The target is a nucleotide-binding universal stress protein of the UspA family, from Alphaproteobacteria.

Target sequence: MYKNILVPVAPDHGAVIGNSMKAARALLAPGGTITVLTVIEAIPSYISQYLPQDQQDRNVAETEAQLAAEFAGQDGVGVLVKVGHAAQTILDVAEEAGHDCVVIASHRPGLQDYFLGSTAARVVRHAQCGVHVLR

Starting nanobody (the binder), numbered sequentially along the chain: QVQLVESGGGLVQAGGSLRLSCAASGSTFDSYLMGWYRQAPGKQRELVAAITSSGITVYADSVKGRFTLSRDNAKNTVYLQMNSLKPEDTAVYYCNVNGYGSYWGQGTQVTVSS

Backbone model:
């Protein structure tokens, strides 16, 4: 079983996070940890010039605080918010923090649900750790 | 392991003030989000205020202009100054430190009477 599981989720994660957390807990070794990761796309520079200087940092802090409240009281679960491209940021975080498993959803709701999404495909292809793909 | 010590709660009349403090010990906290969350009976725990290591603060809309969060990095302590308190601010207030791990205090009761 895994000791340090990364669970990437979309900012509008809805019910998908629940299934990913169930899978992560089933795969987790005793005393292990789960990190819930949300990746936010960077504000393009042509827009950011019209915003307060710290707007993206505020968006990150607000999102992280909301996720912390959502997972309150769940032992061994931390939350992390990063700015960047989804697949590459997931791969970077997994390597930097030594995650031994990534639990990732394969699809979004809709007719395209039977295909592996581009983020999941890149993570599966390039991860140096275990990857558990939810269908 | 991170340990959190909360203090400053109590009973206060509407319009009054309280100051909560939360001291963190254990690991290095330079990169962690610290803050206060509250939970009234039968409700979910909600954000009150949080502060990044760089000093960026975020507040729930319901407390903006009334509550001020500050951080003393030398003491690894956050302070929540709560002014113009209302009965709807009544809750258990929890300190949180969050990053790759999430740590919660045991909570301190704040009660605001009319």
């Amino acid at each position: 079983m895994y000791k340090n599981i990364l669970v990437p989720v979309a900012p509008d994660h809805g019910a998908v996070i629940g299934n990913s957390m169930k899978a992560a807990r089933a795969l987790l070794a005793p005393g292990g940890t789960i990190t819930v990761l949300t990746v936010i796309e960077a504000i393009p520079s042509y827009i950011s010039q019209y915003l307060p200087q710290d707007q993206q940092d505020r968006n990150v802090a607000e999102t992280e605080a909301q996720l912390a409240a959502e997972f309150a009281g769940q032992d061994g679960v931390g939350v992390l918010v990063k700015v960047g491209h989804a697949a590459q940021t997931i791969l970077d975080v997994a390597e930097e923090a030594g995650h031994d498993c990534v639990v990732i959803a394969s699809h979004r709701p809709g007719l395209q649900d039977y295909f592996l999404g581009s983020t999941a495909a890149r993570v599966v292809r390039h991860a140096q750790c275990g990857v558990h793909v939810l269908r | 392991q991170v340990q959190l010590v909360e203090s400053g709660g109590g009973l206060v009349q509407a319009g009054g003030s309280l100051r909560l403090s939360c001291a963190a010990s254990g690991s290095t906290f330079d990169s962690y989000l610290m803050g206060w969350y509250r939970q009234a009976p039968g409700k979910q725990r909600e954000l009150v205020a949080a502060i990044t290591s760089s000093g960026i603060t975020v507040y729930a809309d319901s407390v903006k202009g009334r509550f001020t969060l500050s951080r003393d990095n030398a003491k690894n302590t956050v302070y929540l100054q709560m002014n113009s308190l209302k009965p709807e601010d009544t809750a258990v207030y929890y300190c949180n430190v969050n990053g790759y791990g999430s740590y919660w205090g045991q909570g301190t009761q704040v009660t605001v009477s009319s």

All structures and outcomes described here are computed, and none has been measured.

## Tyr100→Val

The starting design serves as the template, the best design so far. Its CDR3 residue Tyr100, which rests against target Leu80 and Ala97, becomes valine. The calculation disfavors this variant. Valine only grazes those residues and their neighbors, probably because it is too short to cover the hydrophobic patch.

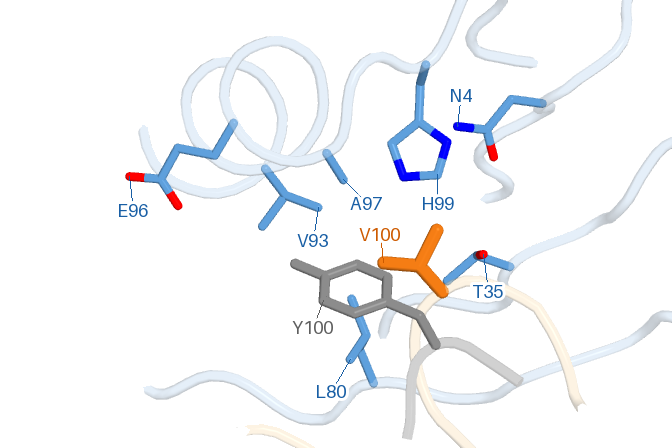
Tyr100→Val near target Thr35, Leu80 and Ala97, with the old side chain in gray, the new one in orange and the target's residues in blue. Each close-up shows one of several predicted models, with close polar atoms joined by dashes; some don't hold up in repeat predictions, and the text doesn't count them.

## Ile56→Val

In CDR2, Ile56 lies against target Asp57 and Arg58. Shortening it to valine is expected to hurt greatly. The variant has no reliable placement on the target, suggesting that the lost carbon helps reach the nonpolar stems of these charged residues.

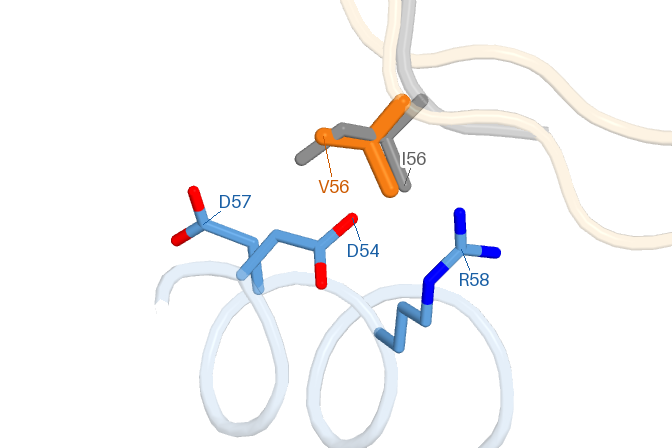
Ile56→Val beside target Asp54, Asp57 and Arg58.

## Thr52→Trp

Tryptophan replaces CDR2 Thr52, which just brushes target Ala61. The change is predicted to be very harmful. No convincing complex emerges, plausibly because an indole ring cannot fit so close to the target helix.

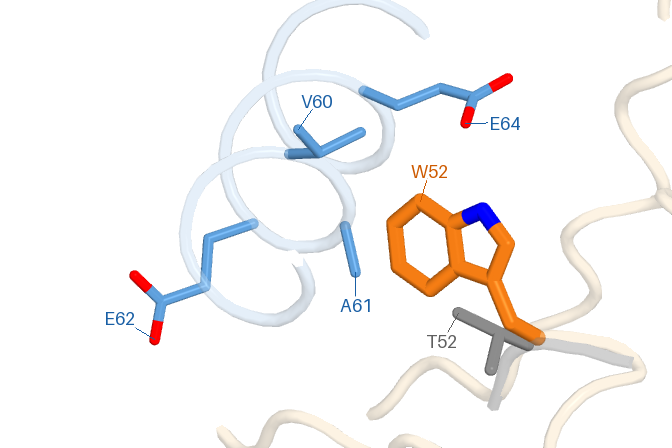
Thr52→Trp, laid onto the template's pose, near target Ala61 and Glu64.

## Val58→Ala

Val58, also in CDR2, contacts target Ala61 and Glu62. Alanine here is strongly disfavored by the calculation. The binder's position becomes uncertain, perhaps because a lone methyl group leaves a gap against the helix.

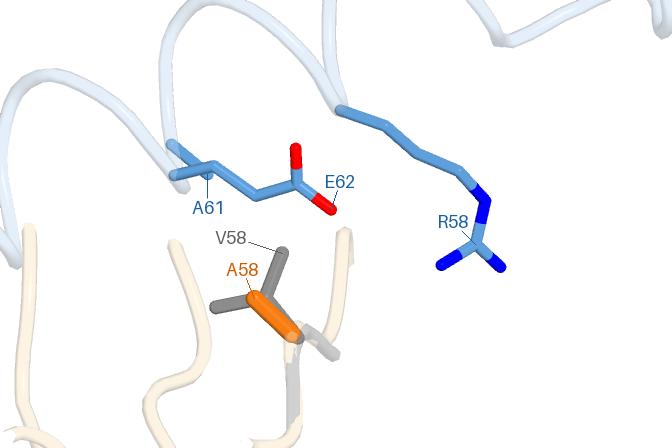
Val58→Ala, laid onto the template's pose, near target Arg58, Ala61 and Glu62.

## Ile56→Met

Methionine takes the place of binder Ile56 next to target Asp57 and Arg58. This is expected to hurt badly, and the docking is left unresolved. Methionine is hydrophobic but flexible and unbranched, so shape seems to matter here as well as nonpolar character.

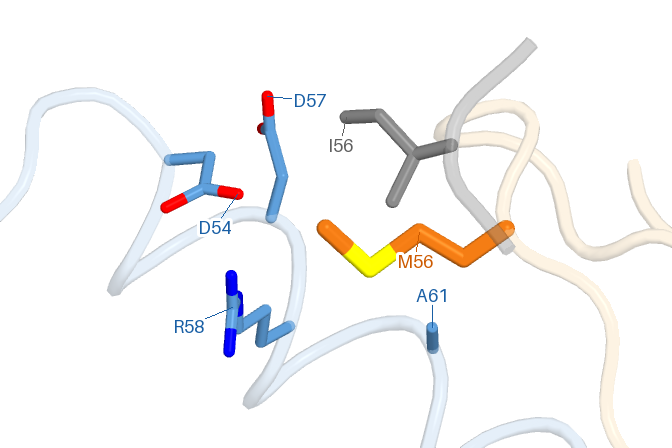
Ile56→Met beside target Asp57, Arg58 and Ala61.

## Leu33→Asn

CDR1 residue Leu33, which sits against target Glu64 and Ala65, becomes asparagine. The calculation strongly disfavors the change and yields no dependable arrangement. The two side chains are similar in size, so the likely cost is placing a polar amide where hydrocarbon meets the helix.

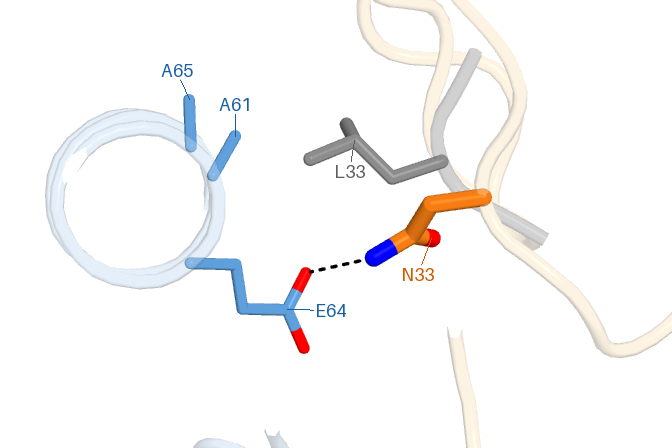
Leu33→Asn near target Ala61, Glu64 and Ala65.

## Leu33→Phe

The same binder leucine, touching target Glu64 and Ala65, now becomes phenylalanine. This is predicted to be helpful, and the variant becomes the template. The ring meets target Glu64 and Ala68, and the pose shifts. Binder Tyr37 gives up its hydrogen bond to the target Ala65 backbone and trades contact with Ala69 for Ala72. Binder Arg45 now forms a hydrogen bond to the target Ala72 backbone and a salt bridge with Asp75. A broad nonpolar ring probably suits this alanine-rich helix, though the shift may also contribute.

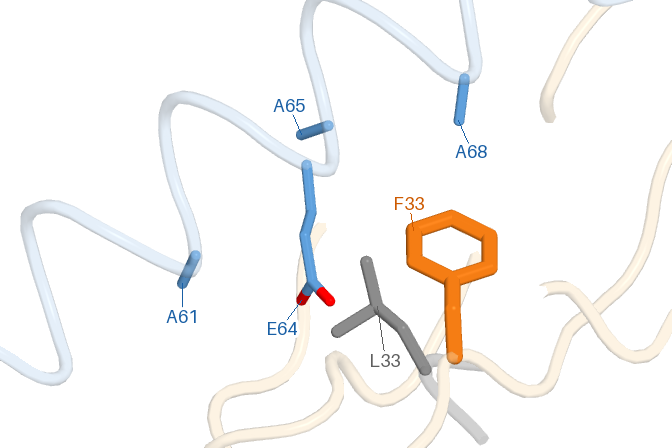
Leu33→Phe near target Glu64, Ala65 and Ala68.

## Ser53→Ala

In this template, CDR2 Ser53 hydrogen-bonds to target Glu64 through both its backbone and its side chain. Changing it to alanine is expected to hurt considerably. Alanine keeps no stable contact, and binder Ser54 loses its hydrogen bond to the target Asp57 backbone. The hydroxyl appears to steady the loop in this pose.

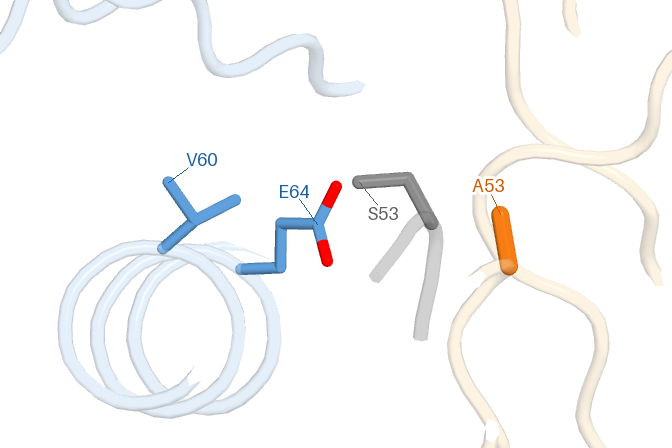
Ser53→Ala near target Val60 and Glu64.

## Thr52→Asn

Binder Thr52, now resting against target Ala61, becomes asparagine. The variant is disfavored by the calculation. Asparagine keeps that contact and adds a hydrogen bond to target Glu64, but binder Ser53 loses its backbone bond to the same glutamate, and binder Arg45 loses its bonds to target Ala72 and Asp75. The new bond may come at the price of a poorer fit.

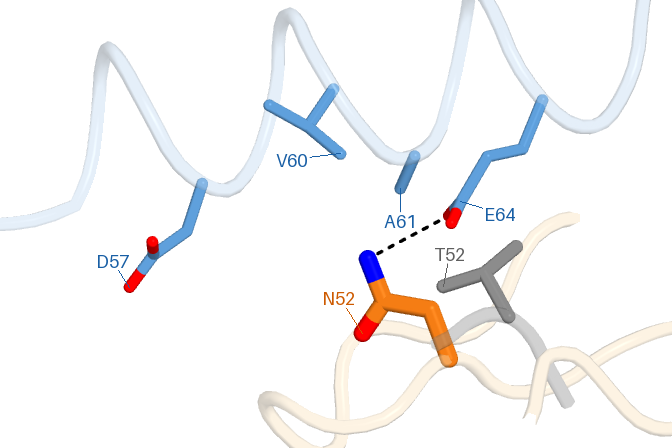
Thr52→Asn near target Ala61 and Glu64.

## Phe33→Tyr and Ser102→Val

Binder Phe33, against target Glu64 and Ala68, becomes tyrosine, while CDR3 Ser102, skimming target Val77 and Gly78, becomes valine. Together they are predicted to be very harmful. The complex is too uncertain for contacts to be read, and neither change can be singled out.

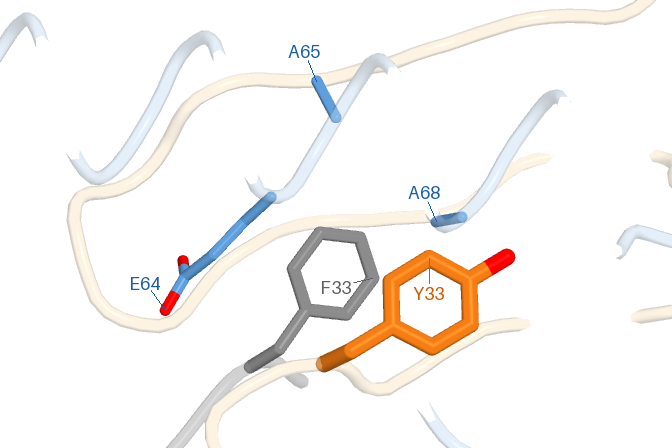
Phe33→Tyr near target Glu64, Ala65 and Ala68.

## Ser54→Tyr and Val58→Leu

Two CDR2 residues grow. Ser54, which touches target Asp57 and hydrogen-bonds to its backbone, becomes tyrosine, and Val58, now against target Ala65, becomes leucine. The calculation strongly disfavors the pair. The binder finds no settled position, possibly because one or both side chains crowd the helix.

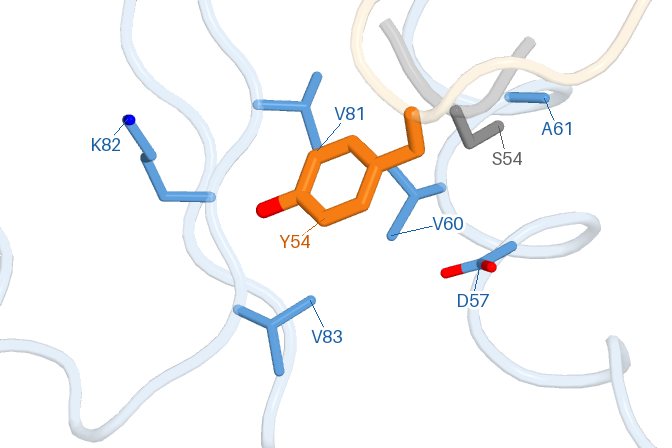
Ser54→Tyr near target Asp57, Val60 and Ala61.

## Phe33→Tyr and Ser102→Gly

Tyrosine again replaces binder Phe33 beside target Glu64 and Ala68, while binder Ser102, near target Val77 and Gly78, becomes glycine. This combination is expected to hurt greatly. Tyrosine keeps the ring's contacts, glycine only grazes the target, and binder Gly101 and Trp104 gain contacts. However, binder Arg45 loses its polar bonds and Val58 leaves target Ala65. Tyrosine is common to both pairs, which casts suspicion on its hydroxyl without isolating it.

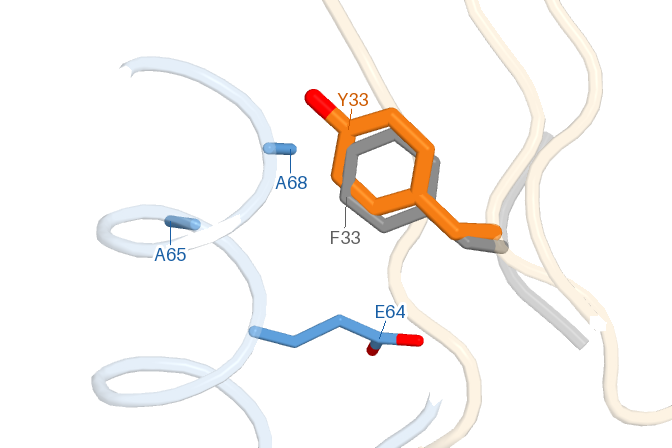
Phe33→Tyr beside target Glu64, Ala65 and Ala68.

## Thr52→Ser and Gly101→Arg

Binder Thr52, against target Ala61, becomes serine, and CDR3 Gly101, which has no lasting contact, becomes arginine. The calculation favors the pair, and both enter the template. Serine still touches target Ala61, and arginine reaches target Thr33. Binder Phe33 adds target Val79, while binder Tyr37 moves from target Ala72 to Ala68 and Ala69. Binder Arg45 loses its bonds to target Ala72 and Asp75, so these are evidently dispensable. Closer nonpolar packing may explain the gain, but neither change can be credited alone.

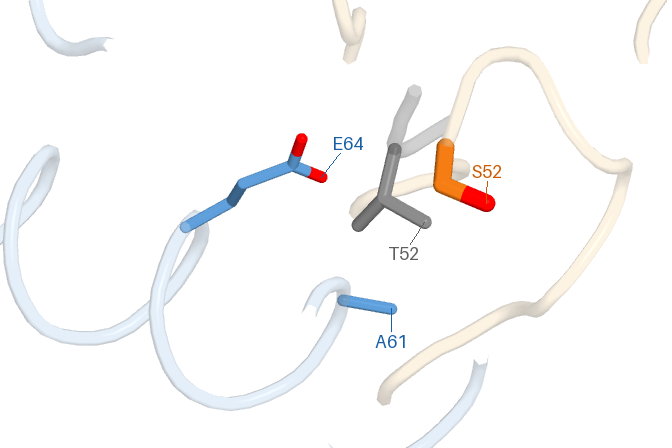
Thr52→Ser near target Ala61 and Glu64.

## Ser54→Lys

Binder Ser54, by now only brushing target Asp57, becomes lysine. The change is expected to help and is carried into the template. Lysine lies along the aspartate and forms a salt bridge with it. Its flexible chain and positive charge seem well matched to this acidic stretch of helix.

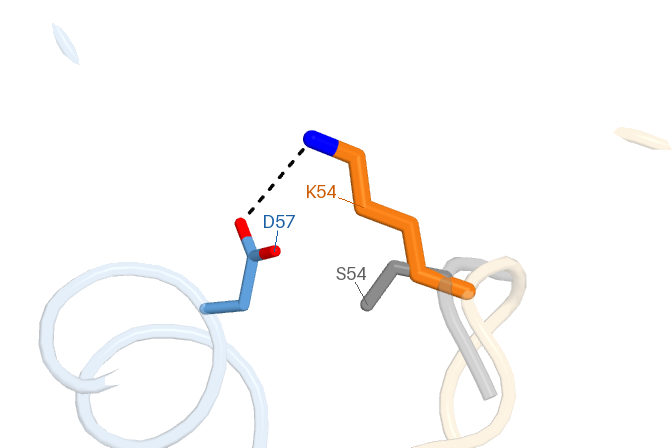
Ser54→Lys beside target Asp57.

## Tyr100→Pro

Binder Tyr100 covers target Leu80 and Ala97, and its backbone hydrogen-bonds to target Thr35. Proline in its place is predicted to be very harmful. The backbone bond survives, but the side-chain packing disappears, and binder Phe33 slips from target Ala68 and Val79 to Ala65. As with valine, losing the ring probably matters, and proline may also constrain the loop.

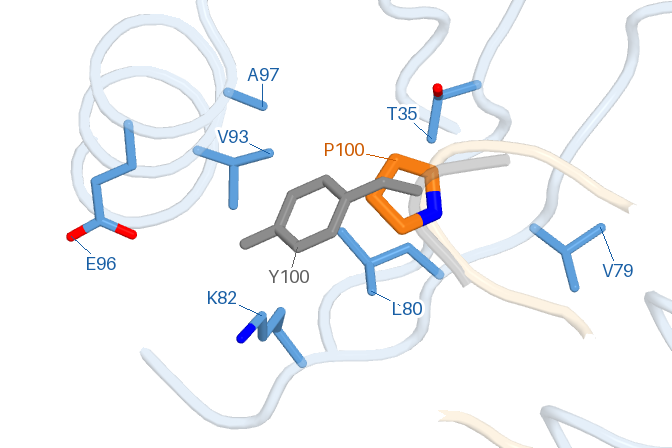
Tyr100→Pro near target Thr35, Leu80 and Ala97.

## Ser52→Asp and Lys54→Gly

Aspartate replaces binder Ser52 against target Ala61, and glycine replaces binder Lys54, the salt-bridge partner of target Asp57. The variant is strongly disfavored by the calculation. No trustworthy pose remains. Adding negative charge and removing positive charge beside an acidic helix could each be costly, but their effects cannot be separated.

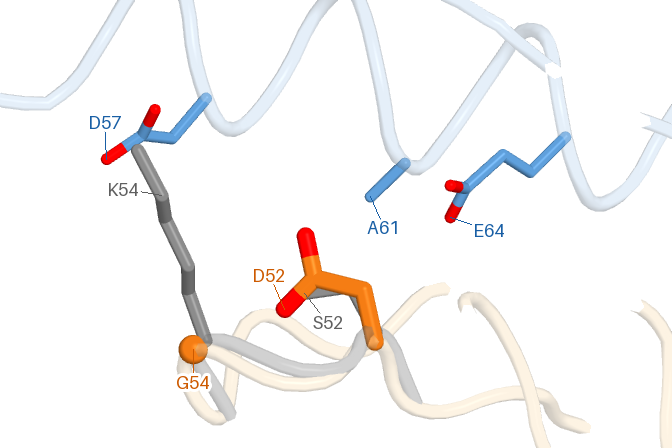
Ser52→Asp and Lys54→Gly, laid onto the template's pose, near target Asp57, Ala61 and Glu64.

## Gly99→Tyr

Gly99 in CDR3, which shares a backbone-to-backbone hydrogen bond with target Val79, becomes tyrosine. This is expected to hurt. Tyrosine makes no steady contact, binder Phe33 exchanges target Ala68 and Val79 for Ala65, and binder Leu47 leaves Ala65. Glycine probably lets the loop approach the target strand closely enough to pair with it.

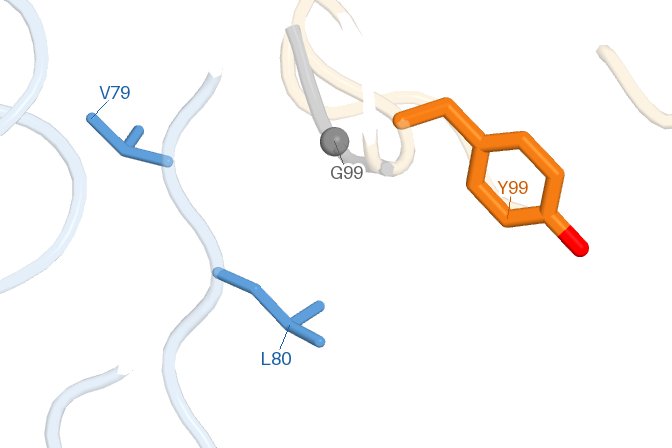
Gly99→Tyr near target Val79 and Leu80.

## Ile56→Phe

Binder Ile56, which now touches target Asp57, Arg58 and Ala61, becomes phenylalanine. The change is predicted to be harmful. The ring keeps these contacts and adds target Asp54, while binder Arg101 loses target Thr33. The local contacts do not explain the result, although the distant loss hints at a subtly altered seating.

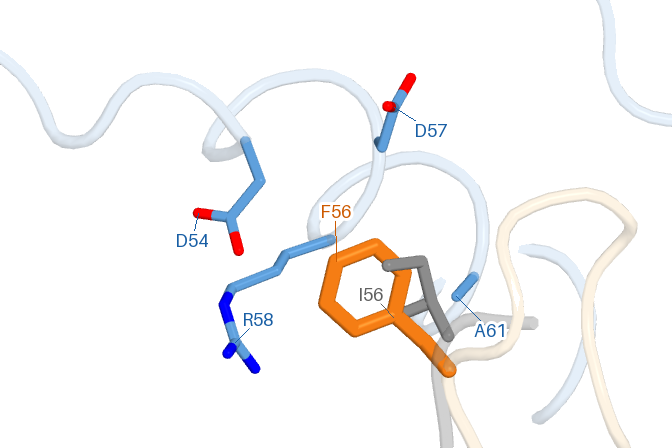
Ile56→Phe near target Asp54, Asp57, Arg58 and Ala61.

## The resulting design

The best design overall carries Leu33→Phe, Thr52→Ser, Ser54→Lys and Gly101→Arg. The calculation strongly favors it over the starting design and models its interface with confidence.

Final sequence: QVQLVESGGGLVQAGGSLRLSCAASGSTFDSYFMGWYRQAPGKQRELVAAISSKGITVYADSVKGRFTLSRDNAKNTVYLQMNSLKPEDTAVYYCNVNGYRSYWGQGTQVTVSS

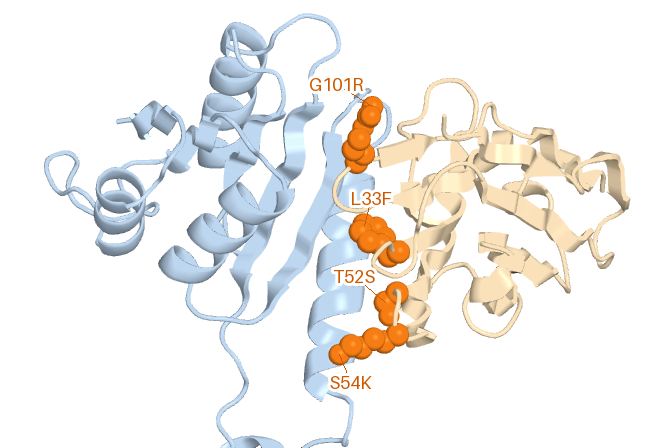
The final complex, with the target in pale blue, the binder in pale orange and the side chains that differ from the start as orange spheres.

## What the target asks of a binder

The predictions favor a binder that grips both the target helix running from Asp57 through Ala68 and the neighboring strand at Val79 and Leu80. Against the helix, they favor nonpolar side chains of particular shapes: phenylalanine at binder position 33, isoleucine at 56 and valine at 58. Framework residues Tyr37, Arg45, Leu47 and Trp104, which are never varied, cover target Ala65, Ala68, Ala69 and Ala72. Elsewhere in CDR2, the calculation prefers a small residue at 52 and lysine at 54 opposite target Asp57. Serine at 53 is favored over alanine in the pose where they are compared, although it is not among the final contacts.

At the strand, binder Asn98 and Gly99 hydrogen-bond to the target Val79 backbone, and the Tyr100 ring covers target Leu80 and Ala97. Arginine at 101 is supported only in combination with serine at 52.

The predictions argue against bulk at binder positions 52 and 99, smaller side chains at 58 and 100, asparagine at 33, and every replacement tried for Ile56. With less certainty, because they appear only in paired changes, they also argue against tyrosine at 33 and a more negative charge on CDR2.